Engineer: What surface does the binder cover? The target is the N-terminal domain of an IS111A/IS1328/IS1533 transposase.

Target sequence: MKRRIIGIDVGKNGGIVVYDTENNKLLECIKMPPTPKDLLDFLSIYKENSVCYLERVNGMTGQSASASFVFGESYGQLTMGLIACGIPTVTVSPQTWQKTIGLRNTDKLGKTEWKNILKKKAQQLFPYAKVTLATSDALLICEYGRIKEKE

Starting binder, 94 residues: DFDRAFLEARLEFYARQIQDRIEELREIREDREERRRGGSRRQREREERVLRALEEAEEALEEFFRAYPDLYPYSAKARALLAESRRLREELRQ

Computed backbone of the complex, before any changes:
Amino acid sequence: MKRRIIGIDVGKNGGIVVYDTENNKLLECIKMPPTPKDLLDFLSIYKENSVCYLERVNGMTGQSASASFVFGESYGQLTMGLIACGIPTVTVSPQTWQKTIGLRNTDKLGKTEWKNILKKKAQQLFPYAKVTLATSDALLICEYGRIKEKE
Amino acid sequence: DFDRAFLEARLEFYARQIQDRIEELREIREDREERRRGGSRRQREREERVLRALEEAEEALEEFFRAYPDLYPYSAKARALLAESRRLREELRQ
């Protein structure tokens, strides 16, 4: 099992979480770094003995052209950084990691309500972490990775 | 020691986040002073974005020190950057 599990919620409003499987604690729980250089410098700290779990992009349909371009730019910068650092990466759909964590939006709650439920779950799983809307999905994606790496 | 090396690299990363934002703010201030007018809408938006990023970098470094308090006495450069960041933000917000 890799010593470090990295969970990433892509985009400028997302976050990055790093979990240490040997000491069983969060090492990092941060908002997405503001520039591509900052992102690469951060990933470079964790080049070795790491695996990344990244949310698969499913939200591009129905977005404005400019919003889709900005998100695609962020996704490309991230994936190139992961490749440059040699970090093995697994993609996972939101439906899959949410189901694995035990959460499904069966009541068809609105986007904001559902995000707050996800945030509350992240805080329950990581009681000592500073959980924000920017970091909550990254925390849950990281937890999905922890479950999968133990299998 | 392996954990010490990672802690030092992480500290350097967080310190650089602050340092780079301070340098950006200094560039914005110098440009504004040379023009003797307020900045354009684009420049004002850039300044606000950098100020927000600086505040977030300060919070991140403070959280790092809360997690690893034994590093604080040996982190003079990072502490100086944190103090400079706070002073600069206060000046620009007044």
């Amino acid at each position: 099992m890799k010593r470090r599990i990295i969970g990433i919620d892509v985009g400028k409003n997302g976050g990055i979480v790093v979990y240490d499987t040997e000491n069983n604690k969060l090492l990092e729980c941060i908002k997405m770094p503001p520039t591509p250089k900052d992102l690469l410098d951060f990933l470079s700290i964790y080049k070795e003995n790491s695996v990344c779990y990244l949310e698969r992009v499913n939200g591009m349909t129905g977005q404005s052209a400019s919003a889709s371009f900005v998100f695609g730019e962020s996704y490309g910068q991230l994936t190139m950084g992961l490749i440059a650092c040699g970090i093995p990466t697994v993609t996972v759909s939101p439906q899959t990691w949410q189901k694995t964590i035990g959460l499904r939006n069966t009541d068809k709650l609105g986007k904001t309500e559902w995000k707050n439920i996800l945030k509350k779950k992240a805080q329950q799983l990581f009681p000592y972490a500073k959980v924000t809307l920017a970091t909550s999905d990254a925390l849950l994606i990281c937890e999905y990775g922890r479950i999968k790496e133990k299998e | 020691d392996f954990d010490r090396a990672f802690l030092e690299a992480r500290l350097e990363f967080y310190a650089r986040q602050i340092q780079d934002r301070i340098e950006e703010l200094r560039e914005i201030r110098e440009d504004r002073e040379e023009r003797r007018r307020g900045g354009s809408r684009r420049q004002r938006e850039r300044e606000e974005r950098v100020l927000r990023a600086l505040e977030e970098a300060e919070e991140a470094l403070e959280e790092f020190f809360r997690a690893y308090p034994d590093l604080y006495p040996y982190s003079a450069k990072a502490r100086a950057l944190l103090a400079e960041s706070r002073r600069l933000r206060e000046e620009l917000r007044q």

Analyst: It covers a target helix bearing Asp38, Asp41, Phe42, Ile45 and Tyr46, the neighbouring strand from Leu27 to Lys31, and the loop around Pro34. The binder's first helix makes most contacts, with help from its second. All structures and binding outcomes here are predictions from modelling, not measurements.

Engineer: What does aspartate in place of the binder's Glu56, on the second helix, do to affinity?

Analyst: It raises predicted affinity, and this mutant becomes the working design. Both residues lie against target Lys31 and form a salt bridge with it. The shorter side chain may hold its charge more steadily, though the contacts show no difference.

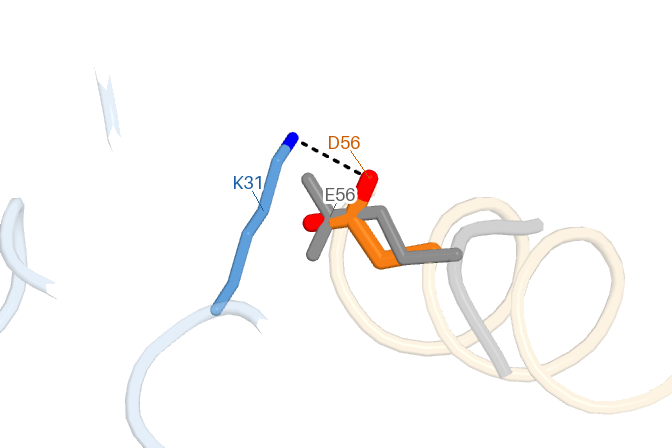
Aspartate in place of Glu56 beside Lys31, with the old side chain gray, the new one orange and target residues blue. In every panel, a dashed line is a polar contact in that particular model; only those that persist from model to model count as bonds in the text.

Engineer: How would you classify valine in place of Asp56?

Analyst: Strongly affinity-reducing in the prediction, so Asp56 stays. The mutant has no reliable binding pose. Valine offers target Lys31 neither charge nor a hydrogen-bonding group, which may be why.

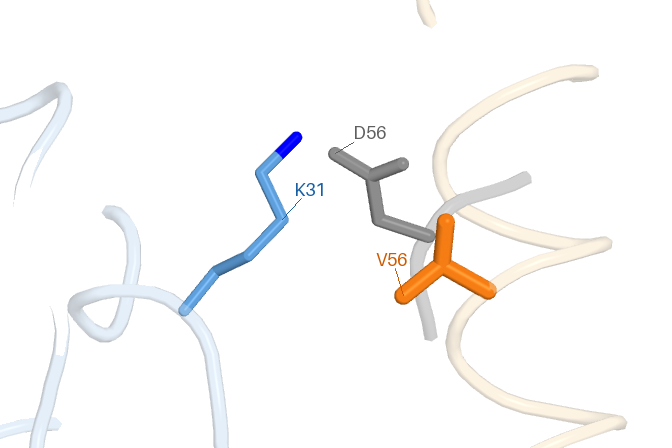
Valine in place of Asp56, near target Lys31.

Engineer: With alanine in place of Arg21, on the first helix, does binding match the working design?

Analyst: It is predicted to fall far short. Arg21 forms a salt bridge with target Asp38, which a methyl group cannot replace, and the model finds no convincing placement for the mutant.

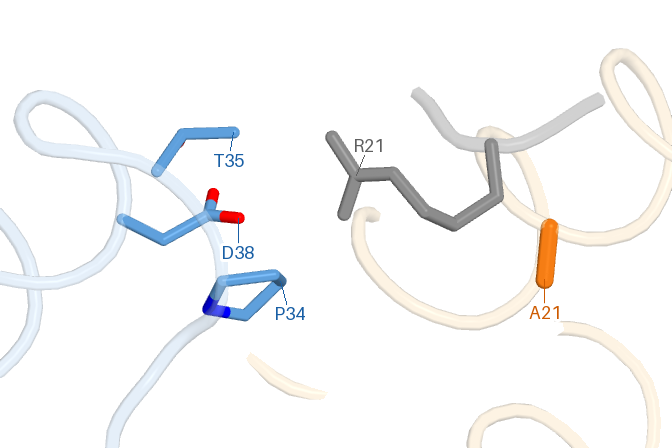
Alanine in place of Arg21, with target Pro34, Thr35 and Asp38.

Engineer: Is methionine in place of Gln17, one turn earlier, favourable?

Analyst: Favourable, as modelled, and it is carried forward. Glutamine hydrogen-bonds to target Asp38, whereas methionine only grazes Asp38 and Pro34. Binder Phe13 gains contact with Asp38, while binder Asp1 loses a salt bridge to target Arg3. A flexible nonpolar chain may suit the proline's surroundings, but these contacts don't clearly explain the gain.

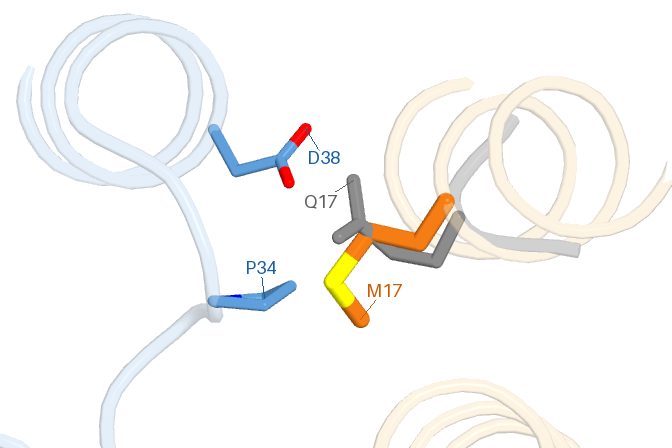
Methionine in place of Gln17, with target Pro34 and Asp38.

Engineer: What does isoleucine in place of Met17 do?

Analyst: It sharply lowers predicted affinity. Isoleucine sits more firmly against target Pro34 and Asp38, but binder Arg10 loses its packing against Leu27 and Ile45. The branched side chain may shift the helix, so Met17 remains.

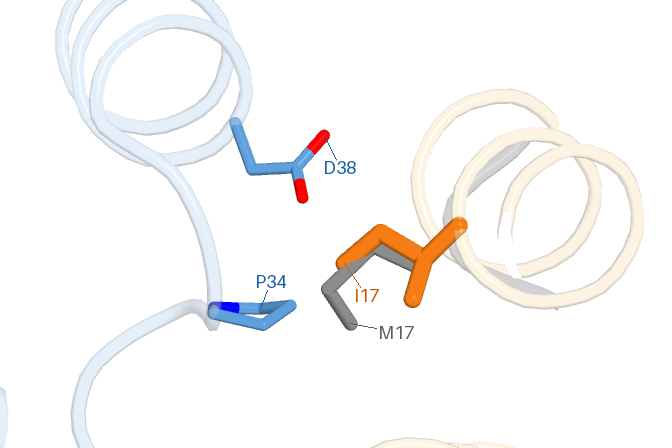
Isoleucine in place of Met17, with target Pro34 and Asp38.

Engineer: How do you class methionine in place of Phe6, isoleucine in place of Arg10, threonine in place of Phe13 and valine in place of Ala53, together?

Analyst: As greatly weakening predicted binding. No dependable pose emerges. The mutant gives up Arg10's polar links to target Leu27, Glu28 and Tyr46, and Phe13's ring against Phe42 and Ile45. Those losses are plausible causes, but no single mutation can be blamed.

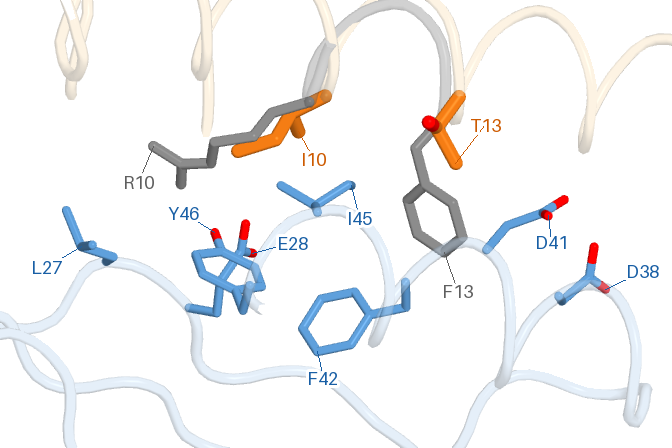
Isoleucine in place of Arg10 and threonine in place of Phe13, overlaid on the working design's pose near target Glu28, Phe42, Ile45 and Tyr46.

Engineer: Does binding hold with tyrosine in place of Phe13, threonine in place of Ala53, asparagine in place of Asp56 and proline in place of Glu63?

Analyst: It is expected to fall far below the working design, and the pose is uncertain. Tyrosine brings a hydroxyl to a largely nonpolar patch, asparagine removes the charge facing target Lys31, and proline could disrupt the second helix. Their effects can't be separated.

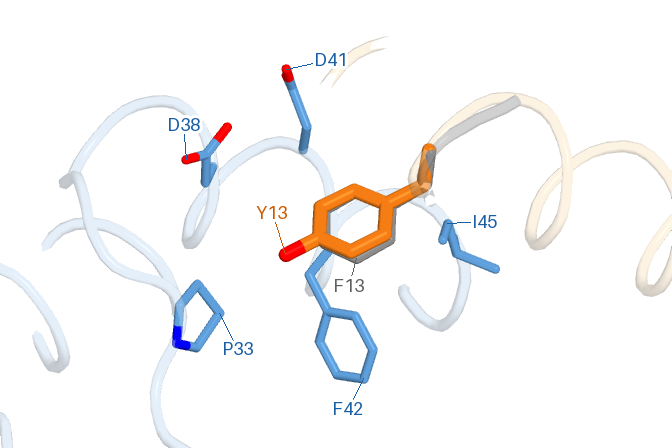
Tyrosine in place of Phe13, with target Pro33, Asp38, Asp41, Phe42 and Ile45.

Engineer: Does glutamate in place of Arg49, on the second helix, help or hurt?

Analyst: Neither; it looks neutral in the model and isn't kept. Neither residue makes lasting contact with the target, which probably explains why reversing the charge matters so little.

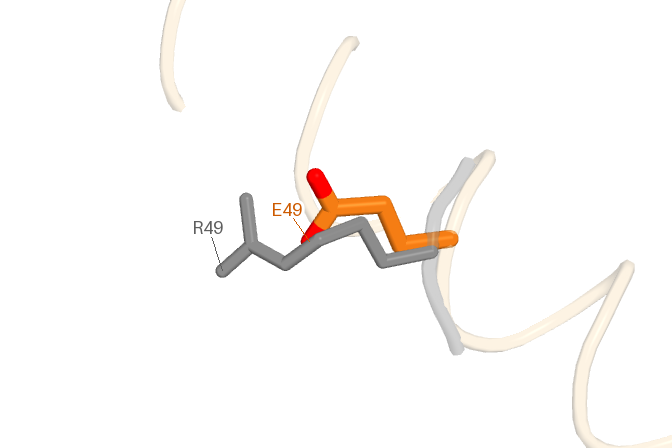
Glutamate in place of Arg49, with no target residue near enough to draw.

Engineer: What about leucine in place of Phe6, early in the first helix?

Analyst: Predicted affinity holds steady, and Phe6 stays. Phenylalanine rests against target Arg4, Ile45 and Tyr46, while leucine keeps only Tyr46. Binder Arg10 also loses packing against Leu27 and Ile45, so that loss isn't always costly. An aromatic ring seems optional here.

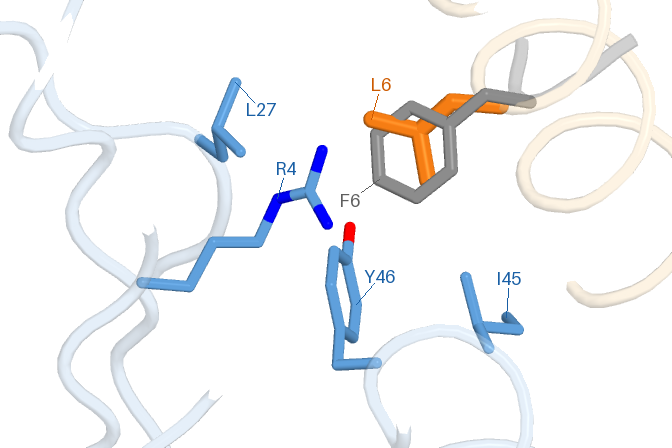
Leucine in place of Phe6, with target Arg4, Leu27, Ile45 and Tyr46.

Engineer: How would you classify lysine in place of Arg21?

Analyst: Affinity-reducing, by the prediction, so arginine stays. Lysine preserves the salt bridge to target Asp38 but loses contact with Pro34. Gains elsewhere, including salt bridges from binder Asp20 to Lys37 and binder Glu63 to Lys130, don't compensate. Arginine's broad, flat tip may fit better.

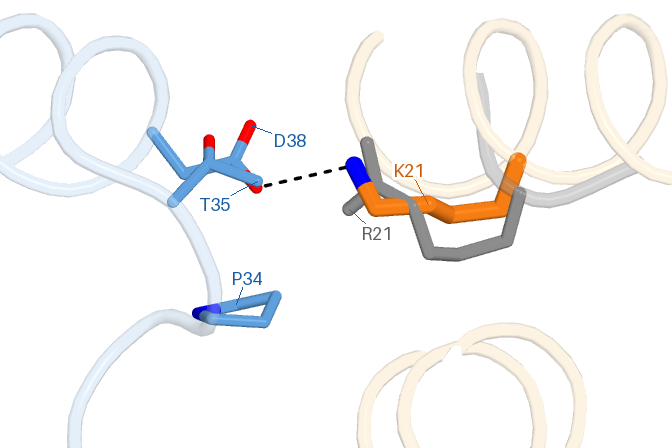
Lysine in place of Arg21, with target Pro34, Thr35 and Asp38.

Engineer: Take methionine in place of Phe6, arginine in place of Tyr14, lysine in place of Met17 and glycine in place of Ala60. How does that compare?

Analyst: It roughly retains predicted binding and isn't adopted. Arg14 forms a salt bridge with target Glu28, Met6 keeps Arg4 and Tyr46, and Lys17 just brushes Asp38. Gly60 loses a faint contact with Ile30, and binder Ala53 and Asp56 lose packing against Pro34 and Lys31. Gains and losses may be cancelling.

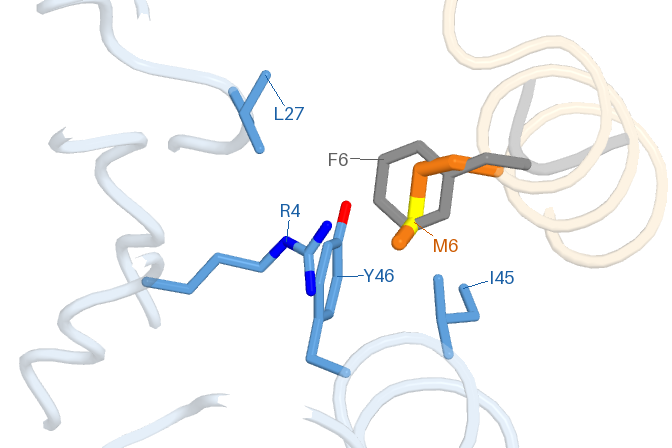
Methionine in place of Phe6, with target Arg4, Leu27, Ile45 and Tyr46.

Engineer: Is leucine in place of Arg21 favourable or unfavourable?

Analyst: Very unfavourable in the model, which yields no trustworthy pose. Leucine has more bulk than alanine but likewise cannot pair with target Asp38. Lysine's milder penalty suggests that positive charge is the main requirement.

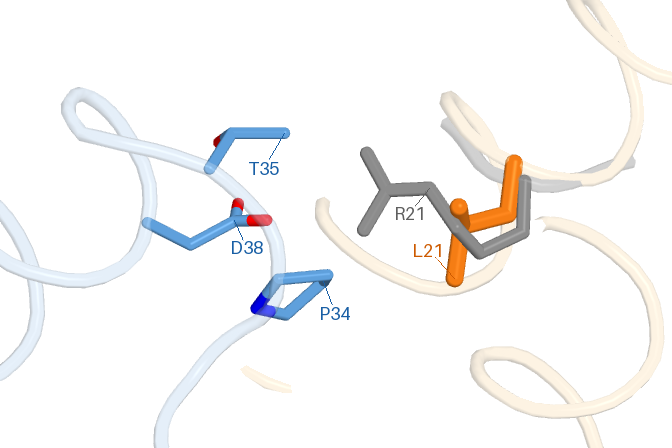
Leucine in place of Arg21, overlaid on the working design's pose near target Pro34, Thr35 and Asp38.

Engineer: What does phenylalanine in place of Tyr68, in a binder loop, do?

Analyst: It lowers predicted affinity greatly, so Tyr68 stays. Tyrosine only skims target Lys25 and Leu27, and phenylalanine skims Lys25 alone. Such faint contacts don't account for so large a drop.

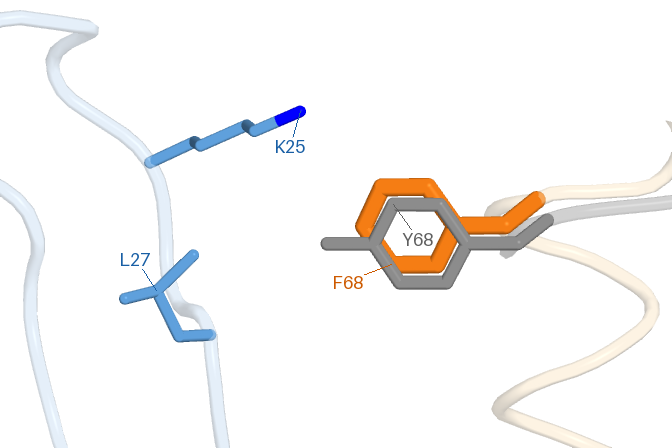
Phenylalanine in place of Tyr68, with target Lys25 and Leu27.

Engineer: How do you class arginine in place of Tyr14, on the first helix, by itself?

Analyst: Affinity-enhancing, as computed, and it joins the working design. Tyrosine hydrogen-bonds to target Glu28 and leans on Ile30. Arginine gives up Ile30 but makes a salt bridge with Glu28, suggesting that charge pairing is worth more here. Binder Met17 also settles against Pro34 and Asp38, and binder Asp20 pairs with Lys37.

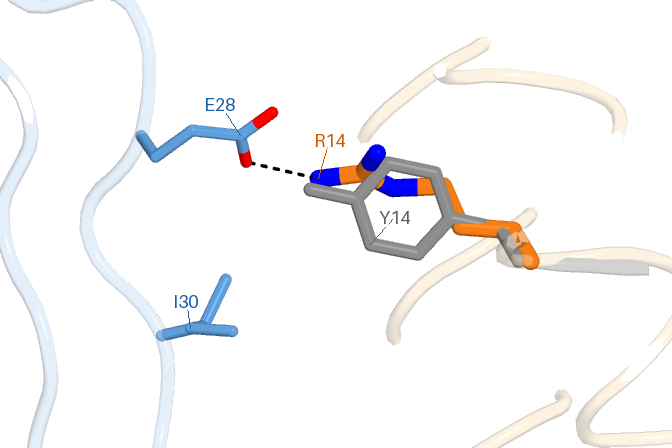
Arginine in place of Tyr14, with target Glu28 and Ile30.

Engineer: Where does binding stand with leucine in place of Phe6, tryptophan in place of Phe13, aspartate in place of Arg52 and asparagine in place of Ala53?

Analyst: It is predicted to exceed the working design, and all four are carried forward. Trp13 keeps target Asp41, Phe42 and Ile45, extends to Ile30 and Pro33, and hydrogen-bonds to Asp38's backbone. Asn53 packs against Pro34, which alanine only grazes. Leu6 trades Arg4 and Ile45 for Tyr46, and position 52 stays clear of the target. The larger ring is an attractive explanation, but no mutant isolates it.

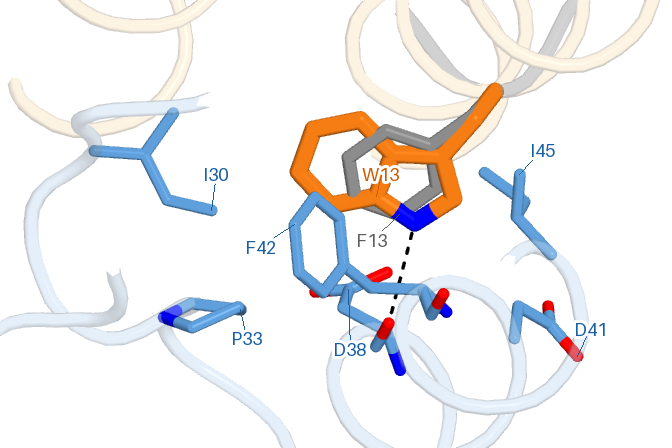
Tryptophan in place of Phe13, with target Ile30, Pro33, Asp38, Asp41, Phe42 and Ile45.

Engineer: Is tyrosine in place of Arg14 favourable in this setting?

Analyst: Strongly unfavourable for predicted binding, so Arg14 stays. The salt bridge to target Glu28 reverts to a hydrogen bond, and binder Arg10 loses packing against Leu27. Both directions of the swap point to a preference for positive charge.

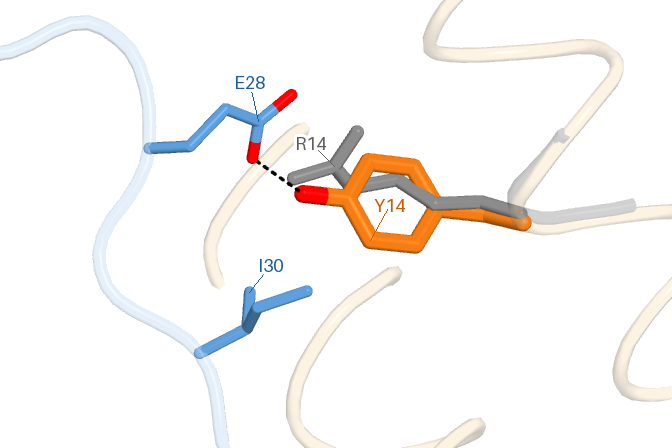
Tyrosine in place of Arg14, with target Glu28 and Ile30.

Engineer: What does glutamate in place of Arg10, on the same helix, do?

Analyst: Predicted affinity drops steeply, and no credible pose remains. Arg10 forms a salt bridge with target Glu28 and hydrogen-bonds to Tyr46 and the backbone of Leu27. Glutamate lacks arginine's hydrogen-bond donors and would probably repel Glu28.

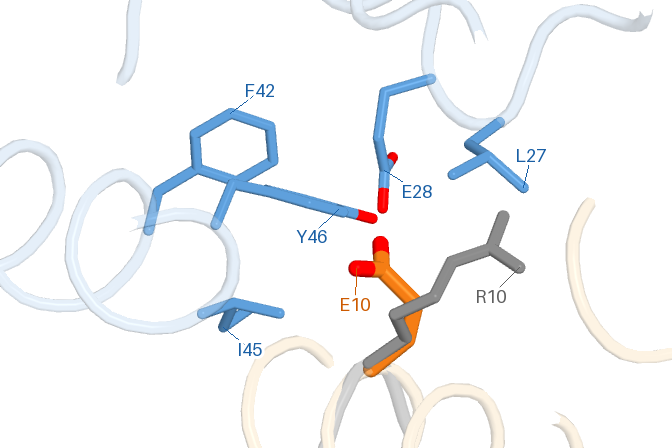
Glutamate in place of Arg10, overlaid on the working design's pose near target Leu27, Glu28, Phe42, Ile45 and Tyr46.

Engineer: How would you classify alanine in place of Asp1, tyrosine in place of Phe2, lysine in place of Arg21 and threonine in place of Asp56?

Analyst: Neutral in the prediction, leaving the working design unchanged. Ala1 loses a backbone hydrogen bond to target Asn23, Tyr2 makes no steady contact, and Lys21 still pairs with Asp38. Thr56 packs against Lys31 and Pro34, while binder Glu59 takes over the Lys31 salt bridge. That handover may be why losing Asp56 is tolerable here.

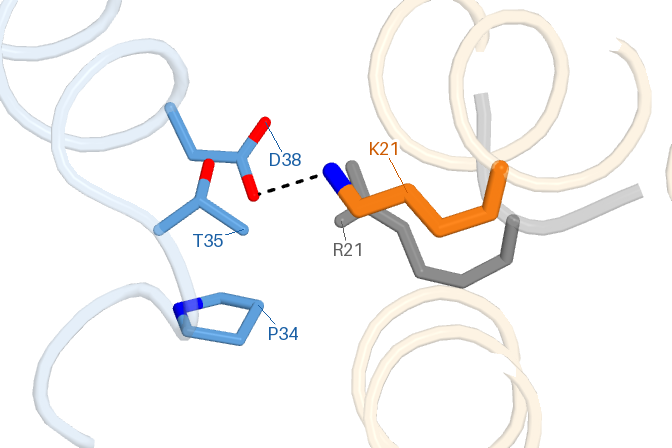
Lysine in place of Arg21, with target Pro34, Thr35 and Asp38.

Engineer: Which design is best overall, and what does this target want?

Analyst: The best carries Leu6, Trp13, Arg14, Met17, Asp52, Asn53 and Asp56. It is predicted to bind far better than the start, with a confidently modelled interface.

Final sequence: DFDRALLEARLEWRARMIQDRIEELREIREDREERRRGGSRRQREREERVLDNLEDAEEALEEFFRAYPDLYPYSAKARALLAESRRLREELRQ

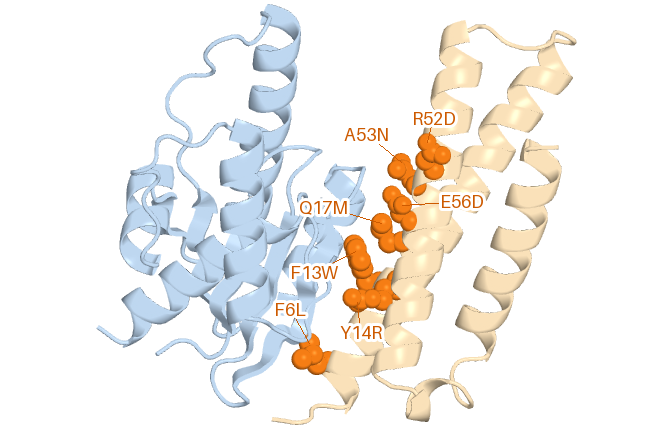
The final complex, with the target pale blue, the binder pale orange and side chains that differ from the start as orange spheres.

Analyst: The predictions favour arginines at binder positions 10 and 14 facing target Glu28, and positive charge at 21, preferably arginine, facing Asp38. They favour a large aromatic at 13 against Phe42 and Ile45, with tryptophan in the best design, and flexible methionine at 17 beside Pro34. Target Lys31 appears to want an acidic partner, with aspartate preferred at 56. Positions 6 and 49 tolerate the changes tried.

They argue against acid at 10, tyrosine at 14, isoleucine at 17, nonpolar residues at 21, valine at 56 and, for reasons the contacts leave unclear, phenylalanine in place of Tyr68.